# An antibody Fv against quinol monooxygenase YgiN

The starting design is an antibody Fv that sits against an acidic helix of the quinol monooxygenase YgiN from Microbacteriaceae, with VH supplying most of the interface. All structures and binding outcomes here are computed by a model assessing the interface, and none is measured.

Target: MAHAAIVEFRLDPARLDEAESVFDEMLETTRAFEGCERLDWFVDRDDPACWTLYEEWSSWEAEQAYRDYRSSEGAVPALGALLAGPPRLVRLESVRR

Starting design: VH: QVQLQESGPGLVKPSETLSLTCTVSGFSVSGRIWHWVRQAPGKGLEWLGVIGHRGKTHYNTPFTSRLTISVDTSKNQFSLKLSSVTAADTAVYYCARSRDFVFIHWGQGTLVTVSS VL: EIVLTQSPDFQSVTPKEKVTITCRASQSVGSGLHWYQQKPDQSPKLLIKHASTLESGIPSRFSGSGSGTDFTLTINSLEAEDAATYYCQQYFGNPVTFGQGTKLEIK

Here is the predicted structure of the unmutated complex.
């Protein structure tokens, strides 16, 4: 059973090149984090400042450990300066196959 | 075990192109973030540029017209070309890998001397 | 570009004493300030990441503190092997910059 999540980011449209560099650094660690089974990085086809991560985790405990990491020693201070609003985290449950 | 090793000529003539290669062992060059950093004799560390996991480069401002960083996935290497060199480009050149905004792996460094 | 200014440039130090090195950023980098040790003829070695997190394998006599623009590396009870040049580094965004370095020598 997949433990899936989506994270939606609204970026400052004037700073997308800077944001790409920050995401390169941040997401390499995310992909290597214990329990991360999939990480896809998307840009909204109609809004280049709207970025979405699709994540799959081995357990909700692993997903929570990753969020805890990013709230502590793994914080990315530059990210806040690049956002035009708060990110949205959505944890997903399957309704039907 | 990850290892980075710089290679290339130790002597380059003024006005020519300095060319170095970093050989990566222990894992793939693909999908990682690679840098070149140099250090003139007796001086501090100077960041030259980076190539990201999708091949996008960013160069330090003084080098934007002279520097090229590239990746060769078939050889598991990335490289540096610095054109139109002068004596001021004499330095130890390091390849490095970043993760989470810190340099976690460094090559041993190679001295390149620019002299007639 | 974010300029990092270290203080002092050089310090002659006595074993067993506490040593403090500062790094000041020209604009806020949050906690995104990192410290490296470089011994003669060696590559830099990561000591402290993200202002205060000790890298695995680094002795606990090393510690880091600060946020924003003012940062400190502390060596409690200096040992002879700590004679080296120390650099702060930021990668808040491109370009990456280093402080000018602080050289510690043993008296």
């Amino acid at each position: 059973m997949a433990h899936a999540a989506i994270v939606e980011f609204r970026l400052d449209p004037a700073r997308l090149d800077e944001a790409e560099s920050v995401f390169d650094e941040m997401l390499e660690t995310t992909r290597a984090f214990e329990g991360c089974e999939r990480l896809d990085w998307f840009v909204d086809r109609d809004d280049p400042a709207c970025w979405t991560l699709y994540e799959e985790w081995s357990s909700w405990e692993a997903e929570q450990a990753y969020r805890d990491y990013r709230s502590s020693e793994g914080a990315v201070p530059a990210l806040g300066a690049l956002l035009a609003g708060p990110p949205r985290l959505v944890r997903l449950e399957s309704v039907r196959r | 075990q990850v290892q980075l090793q710089e290679s290339g000529p130790g002597l380059v003539k003024p006005s020519e192109t300095l060319s170095l290669t970093c050989t990566v062992s222990g894992f793939s060059v693909s999908g990682r973030i690679w840098h070149w950093v140099r250090q003139a004799p007796g001086k501090g560390l100077e960041w030259l540029g980076v190539i990201g996991h999708r091949g996008k480069t960013h160069y330090n401002t003084p080098f934007t017209s002279r520097l090229t960083i590239s990746v060769d996935t078939s050889k598991n290497q990335f490289s540096l070309k610095l054109s139109s060199v002068t004596a001021a480009d004499t330095a130890v050149y390091y390849c490095a890998r970043s993760r989470d905004f810190v340099f976690i792996h460094w090559g041993q460094g190679t001295l390149v001397t620019v002299s007639s | 570009e974010i300029v990092l200014t270290q203080s002092p440039d050089f310090q002659s130090v006595t074993p067993k004493e506490k040593v403090t090195i500062t790094c000041r950023a020209s604009q806020s980098v949050g906690s995104g300030l990192h410290w490296y040790q470089q011994k003669p003829d060696q590559s830099p070695k990561l000591l402290i990441k993200h202002a205060s997190t000790l890298e695995s394998g680094i002795p606990s006599r090393f510690s880091g503190s600060g946020s924003g623009t003012d940062f400190t590396l502390t060596i409690n009870s200096l040992e002879a092997e700590d004679a080296a040049t120390y650099y702060c580094q930021q990668y808040f965004g491109n370009p990456v910059t280093f402080g000018q370095g602080t050289k510690l020598e043993i008296k």

Numbering is sequential along each chain. Binder residues carry the prefix VH or VL, and unprefixed residues belong to the target.

In CDR-H2, VH R54 forms a salt bridge with E20, and VH K56 pairs with D17 and E20. VH H58 and VL N94 hydrogen-bond to S21, while VH I33, VH S98, VH F101 and VL Y91 gather around E25. Further along, VH R97 meets E28 and VH D100 reaches T29, Y69 and R70. VL F92 rests on P77 and A78.

Each variant is made from, and compared with, the best design so far, called the template.

## Around E25 and the acidic helix

Q: VH S98, in CDR-H3, hydrogen-bonds to E25. What does VH S98Y do?

A: It is expected to reduce affinity, and the variant cannot be placed reliably on the target. Tyrosine also offers a hydroxyl, but at the end of a bulky ring that probably cannot fit where serine does.

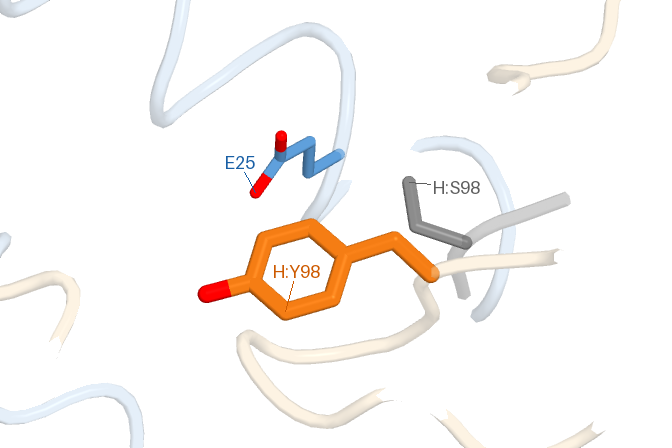
VH S98Y is shown beside E25, with the old side chain gray, the new one orange and target residues blue. Only one of the repeated predictions is pictured each time, with dashes for its possible hydrogen bonds; only those that persist from model to model count as bonds in the text.

Q: VH H35, in CDR-H1, only grazes E25. How does VH H35Y fare?

A: Predicted affinity is lower, and the new contacts are uncertain. So slight a contact explains little. This position usually lies near the junction of VH and VL, where a larger ring may disturb the support for the loops.

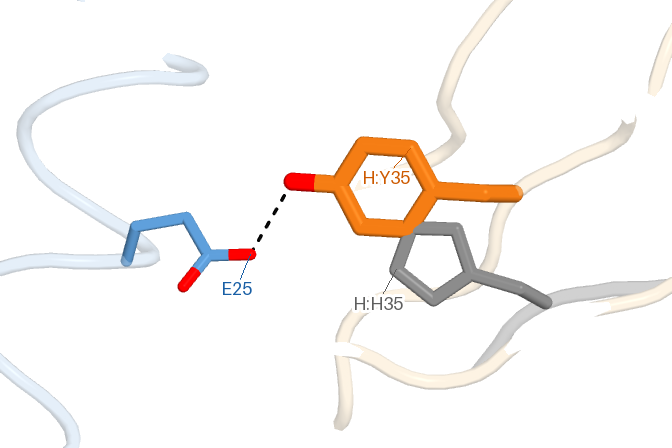
VH H35Y is shown with target residue E25.

Q: VH R54 pairs with E20. VH F101 lies against V22, E25 and V76, with a backbone hydrogen bond to E25. What follows from VH R54K with VH F101I?

A: The result is a predicted loss, with no dependable bound structure. Lysine keeps the charge but has less reach, and isoleucine stays hydrophobic but lacks a flat ring. Either change could be responsible.

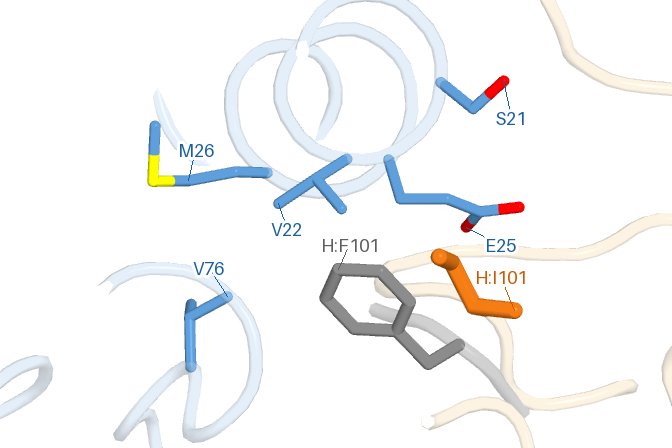
VH F101I is overlaid on the template's pose, near S21, V22, E25, M26 and V76.

Q: VH G31, in CDR-H1, makes no consistent contact with the target. What is the effect of VH G31T?

A: Predicted affinity falls, and the binding mode is unclear. Contacts do not explain this. The loop may need a backbone shape that glycine adopts more easily than threonine.

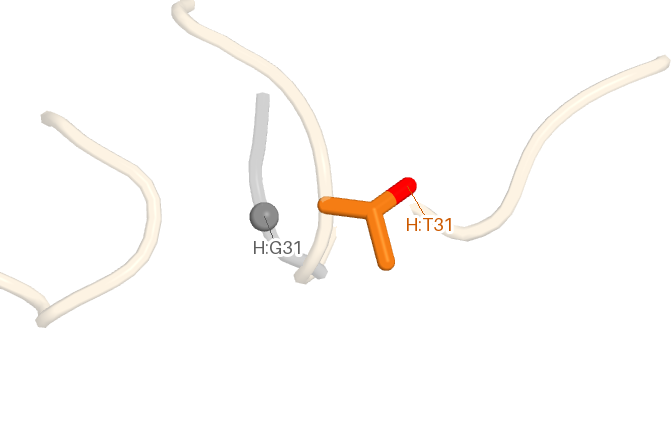
VH G31T is overlaid on the template's pose, with no target residue near enough to draw.

## CDR-H3 and the surface from V22 to V76

Q: VH D100 forms a salt bridge with R70, hydrogen-bonds to T29 and Y69, rests against T29 and makes a backbone hydrogen bond to E25. What happens with VH D100F?

A: The change is expected to reduce affinity, and no trustworthy placement emerges. A phenyl ring has neither charge nor hydrogen-bonding groups, so it probably leaves these polar partners unsatisfied.

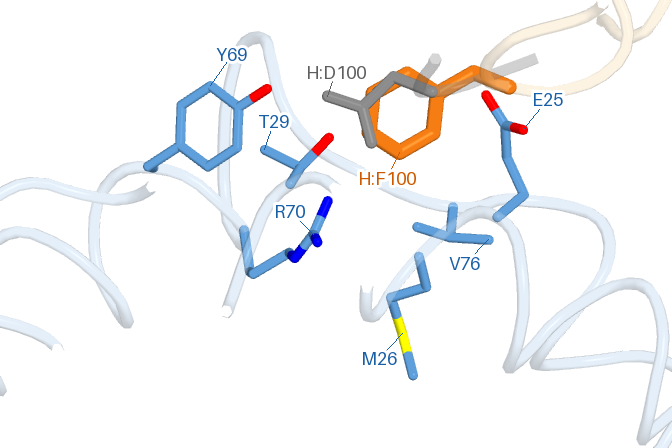
VH D100F is shown among E25, M26, T29, Y69, R70 and V76.

Q: VH D100L puts an aliphatic side chain in place of the same aspartate, beside T29, Y69 and R70. How does it compare with the template?

A: This is also a predicted loss, with unresolved contacts. Leucine branches much as aspartate does, which suggests that a similar shape cannot stand in for the carboxylate.

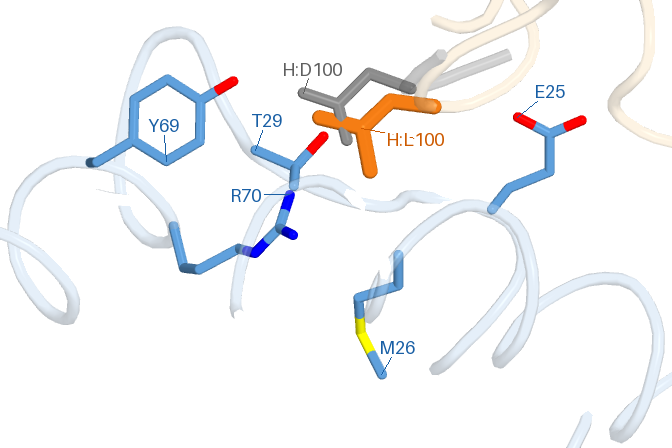
VH D100L is overlaid on the template's pose, near E25, M26, T29, Y69 and R70.

Q: VH D100R replaces the aspartate paired with R70 by a long, basic residue. What is the outcome?

A: Predicted affinity is lower, and the pose is uncertain. Although much of the site is acidic, arginine here would bring a positive charge toward R70, so repulsion and crowding are plausible causes.

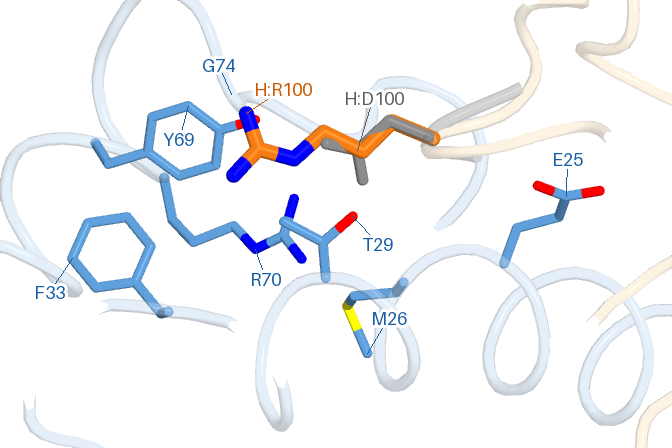
VH D100R is overlaid on the template's pose, among residues including E25, T29, F33, Y69 and R70.

Q: VH I33 lies against D24 and E25, and VH F101 against V22, E25 and V76. What do VH I33V and VH F101I do together?

A: They are expected to reduce affinity, and the model settles on no clear arrangement. Both shrink side chains that cover the helix, possibly loosening the fit. Both variants carrying VH F101I show predicted losses, which casts suspicion on that change without isolating it.

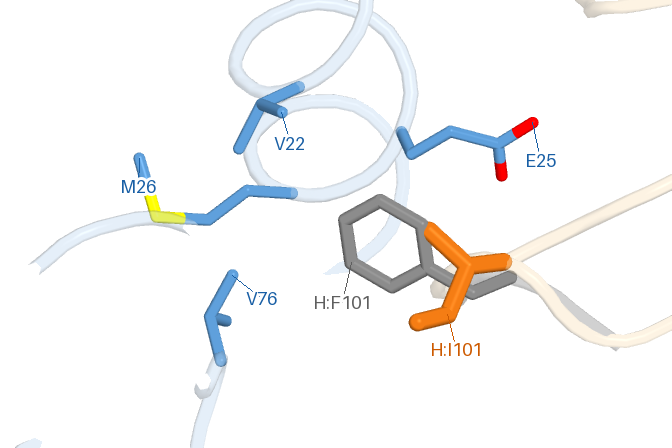
VH F101I is overlaid on the template's pose, near V22, E25, M26 and V76.

## The flanks of the site

Q: VH H53, in CDR-H2, leans against D24. How does VH H53S fare?

A: It brings a large predicted gain and becomes the template. VH S53 hydrogen-bonds to D24 through both side-chain and backbone interactions, and neighboring VH R54 now lies against W41. The small hydroxyl probably suits the carboxylate better than the histidine ring does and lets the loop settle closer.

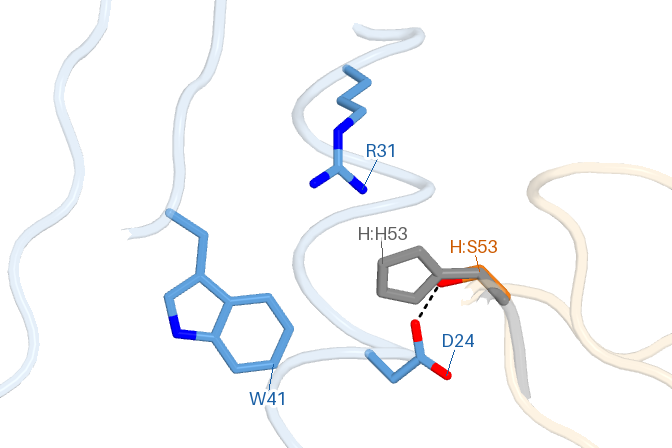
VH H53S is shown with D24, R31 and W41.

Q: VH R32, in CDR-H1, forms a salt bridge with E28, and VL F92, in CDR-L3, covers P77 and A78. What comes of VH R32K with VL F92Y?

A: Predicted affinity is higher, and both changes join VH H53S in the template. VH K32 only brushes E28, while VL Y92 keeps the packing on P77 and A78. These contacts do not account for the improvement, since a salt bridge disappears. Tyrosine's hydroxyl may suit a partly exposed edge, but neither change can be credited alone.

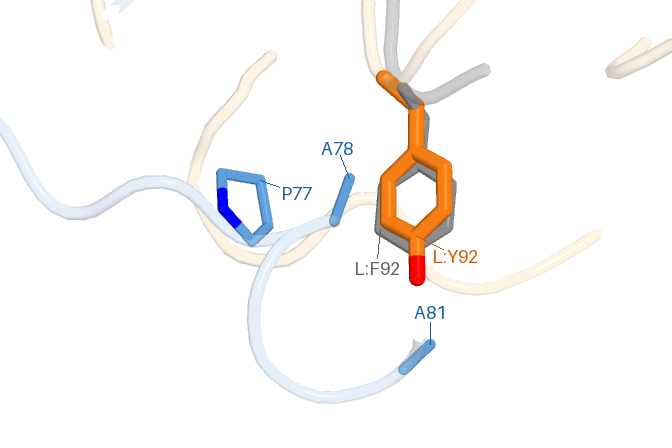
VL F92Y is shown with P77, A78 and A81.

Q: In this template, VH K56 forms a salt bridge with D17. What does VH K56Y do?

A: It is expected to reduce affinity sharply, leaving no reliable picture of the complex. Neutral tyrosine cannot form the salt bridge, and this acidic end of the helix probably favors a positive partner.

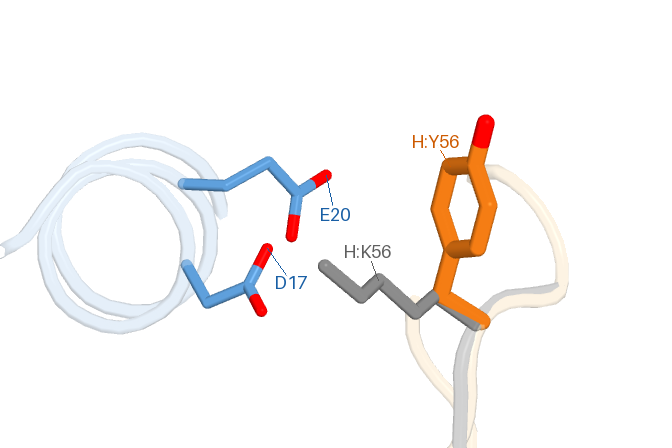
VH K56Y is overlaid on the template's pose, near D17 and E20.

## CDR-H3 and CDR-H1 over the helix

Q: VH D100 still pairs with R70 and hydrogen-bonds to T29 and Y69, now packing against both, with backbone bonds to E25 and T29. What is the effect of VH D100Q?

A: Predicted affinity is far lower, and the contacts cannot be assigned. Glutamine can hydrogen-bond but is longer and uncharged, so polarity alone appears insufficient.

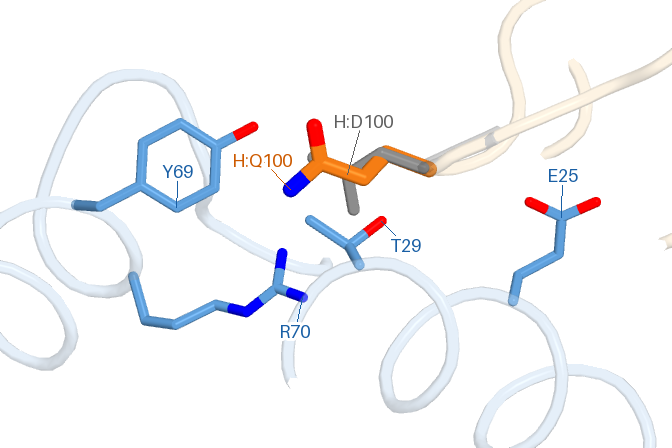
VH D100Q is overlaid on the template's pose, near E25, T29, Y69 and R70.

Q: VH K32 lightly touches E28, while VH F101 sits against V22, E25 and V76. How does VH K32N with VH F101H compare?

A: The pair gives a large predicted loss and an uncertain pose. Histidine is smaller and more polar than phenylalanine, probably a poor match for the valines. Asparagine also removes a positive charge near E28, so the blame may be shared.

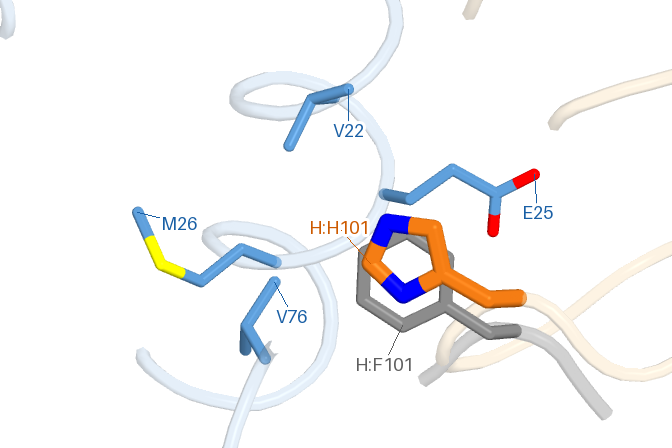
VH F101H is shown with V22, E25, M26 and V76.

Q: VH G31 now makes a glancing contact with E28. What happens with VH G31Y?

A: Predicted affinity drops steeply. The tyrosine finds no lasting partner on the target, so the contacts offer little explanation. As with threonine, the cause may be a loop that depends on glycine's flexibility or small size.

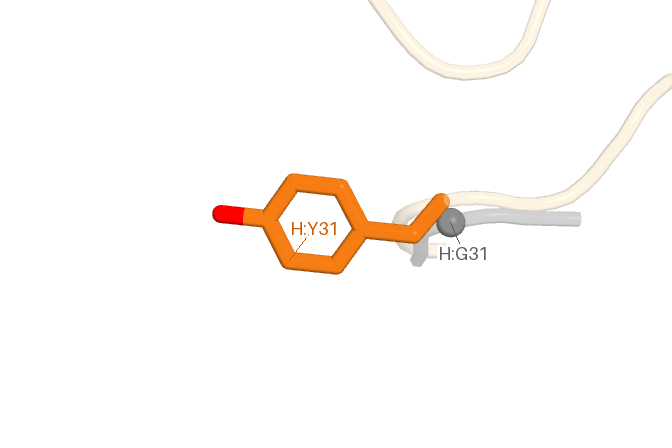
VH G31Y is shown with no target residue near enough to draw.

Q: VH I33 covers D24 and E25, and VH D100 engages E25, T29, Y69 and R70. What follows from VH I33Y with VH D100N?

A: The combination is expected to reduce affinity greatly, and its placement is unreliable. Asparagine nearly matches aspartate in size but lacks the charge, which fits the other results at this position. The bulky tyrosine could also be at fault.

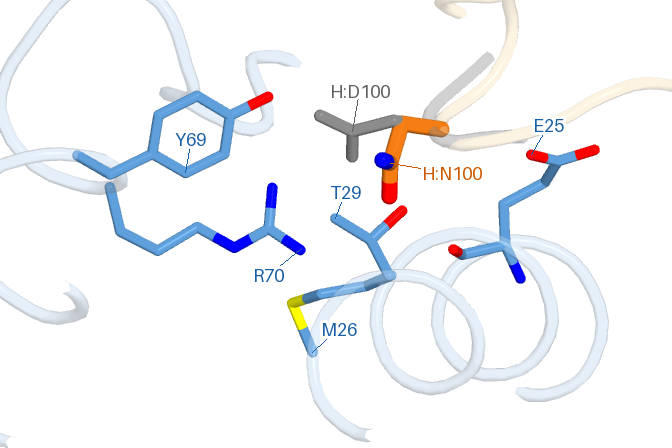
VH D100N is overlaid on the template's pose, near E25, M26, T29, Y69 and R70.

Q: VH I33 rests on D24 and E25, and VL Y92 on P77 and A78. What do VH I33Y and VL Y92L do together?

A: They produce a large predicted loss. Both new residues keep the old packing partners. VH Y33 adds a hydrogen bond to the backbone of E25, VL L92 reaches A81, and VL H50 bonds to the backbone of E73. However, VH S53 loses its hydrogen bonds to D24, and VH R99 no longer lies against E28. The larger ring may push CDR-H2 away from D24 at a cost the new contacts cannot repay, though neither change is tested alone.

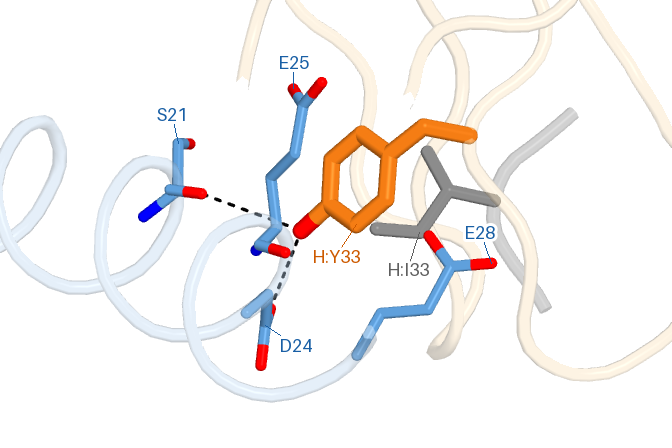
VH I33Y is shown with S21, D24, E25 and E28.

## The helix face from S21 to E28

Q: VH G52, in CDR-H2, has only marginal contact with D24. How does VH G52F fare?

A: Predicted affinity is much lower. The ring lies against S21 and D24, and VL Y91 gains a hydrogen bond to E25, but VH H58 and VL N94 both lose theirs to S21. The added bulk seems to displace the polar partners of that serine.

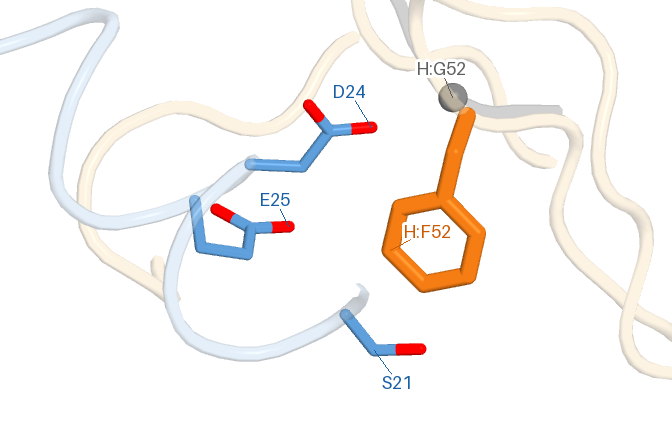
VH G52F is shown with S21, D24 and E25.

Q: VH R97, in CDR-H3, forms a salt bridge with E28. What does VH R97K do?

A: It is expected to enhance affinity and is carried into the template. Lysine keeps the salt bridge, VH I33 gains packing on E28 and VH F101 reaches M26, while VH R99 gives up its packing on E28. The slimmer charged group may allow nearby hydrophobic residues to sit closer to the helix.

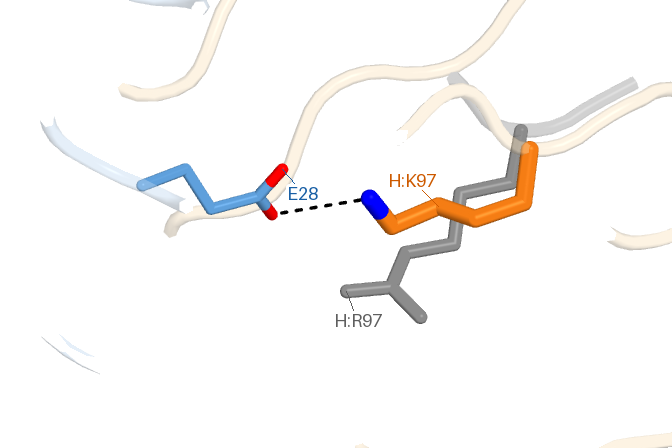
VH R97K is shown with target residue E28.

## The interface as a whole

The best design of the series carries VH R32K, VH H53S, VH R97K and VL F92Y. Its predicted affinity is far higher than that of the starting design, and its interface is modelled with confidence.

Final design: VH: QVQLQESGPGLVKPSETLSLTCTVSGFSVSGKIWHWVRQAPGKGLEWLGVIGSRGKTHYNTPFTSRLTISVDTSKNQFSLKLSSVTAADTAVYYCAKSRDFVFIHWGQGTLVTVSS VL: EIVLTQSPDFQSVTPKEKVTITCRASQSVGSGLHWYQQKPDQSPKLLIKHASTLESGIPSRFSGSGSGTDFTLTINSLEAEDAATYYCQQYYGNPVTFGQGTKLEIK

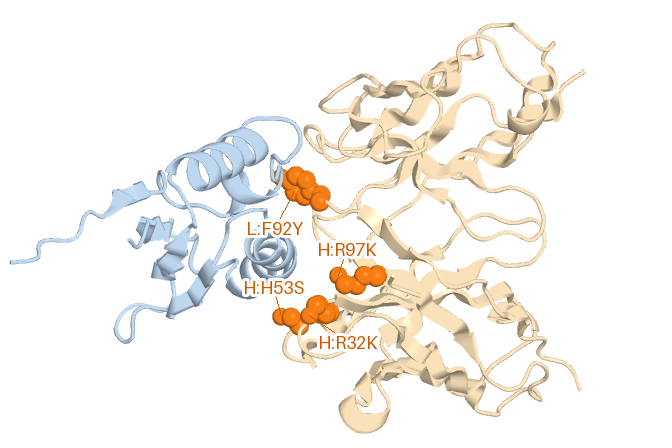
The final complex is shown with the target pale blue, the binder pale orange and side chains that differ from the start as orange spheres.

The predictions favor positive side chains along the acidic helix: VH K56 at D17, VH R54 at E20, and lysine over arginine at VH 97, facing E28. At VH 100 they favor aspartate, which meets T29, Y69 and R70, over aromatic, aliphatic, basic or amide replacements. At VH 53, a small serine that hydrogen-bonds to D24 gives the largest predicted gain.

Around E25, the favored design combines a small hydroxyl at VH S98 with hydrophobic packing from VH I33 and VH F101, and it keeps an aromatic ring at VL 92 over P77 and A78. The evidence for those packing positions comes only from paired changes.

The predictions disfavor extra bulk at VH G31, VH H35, VH G52 and VH S98, removal of the charge at VH K56 or VH D100, and new contacts that come at the expense of hydrogen bonds to S21 or D24.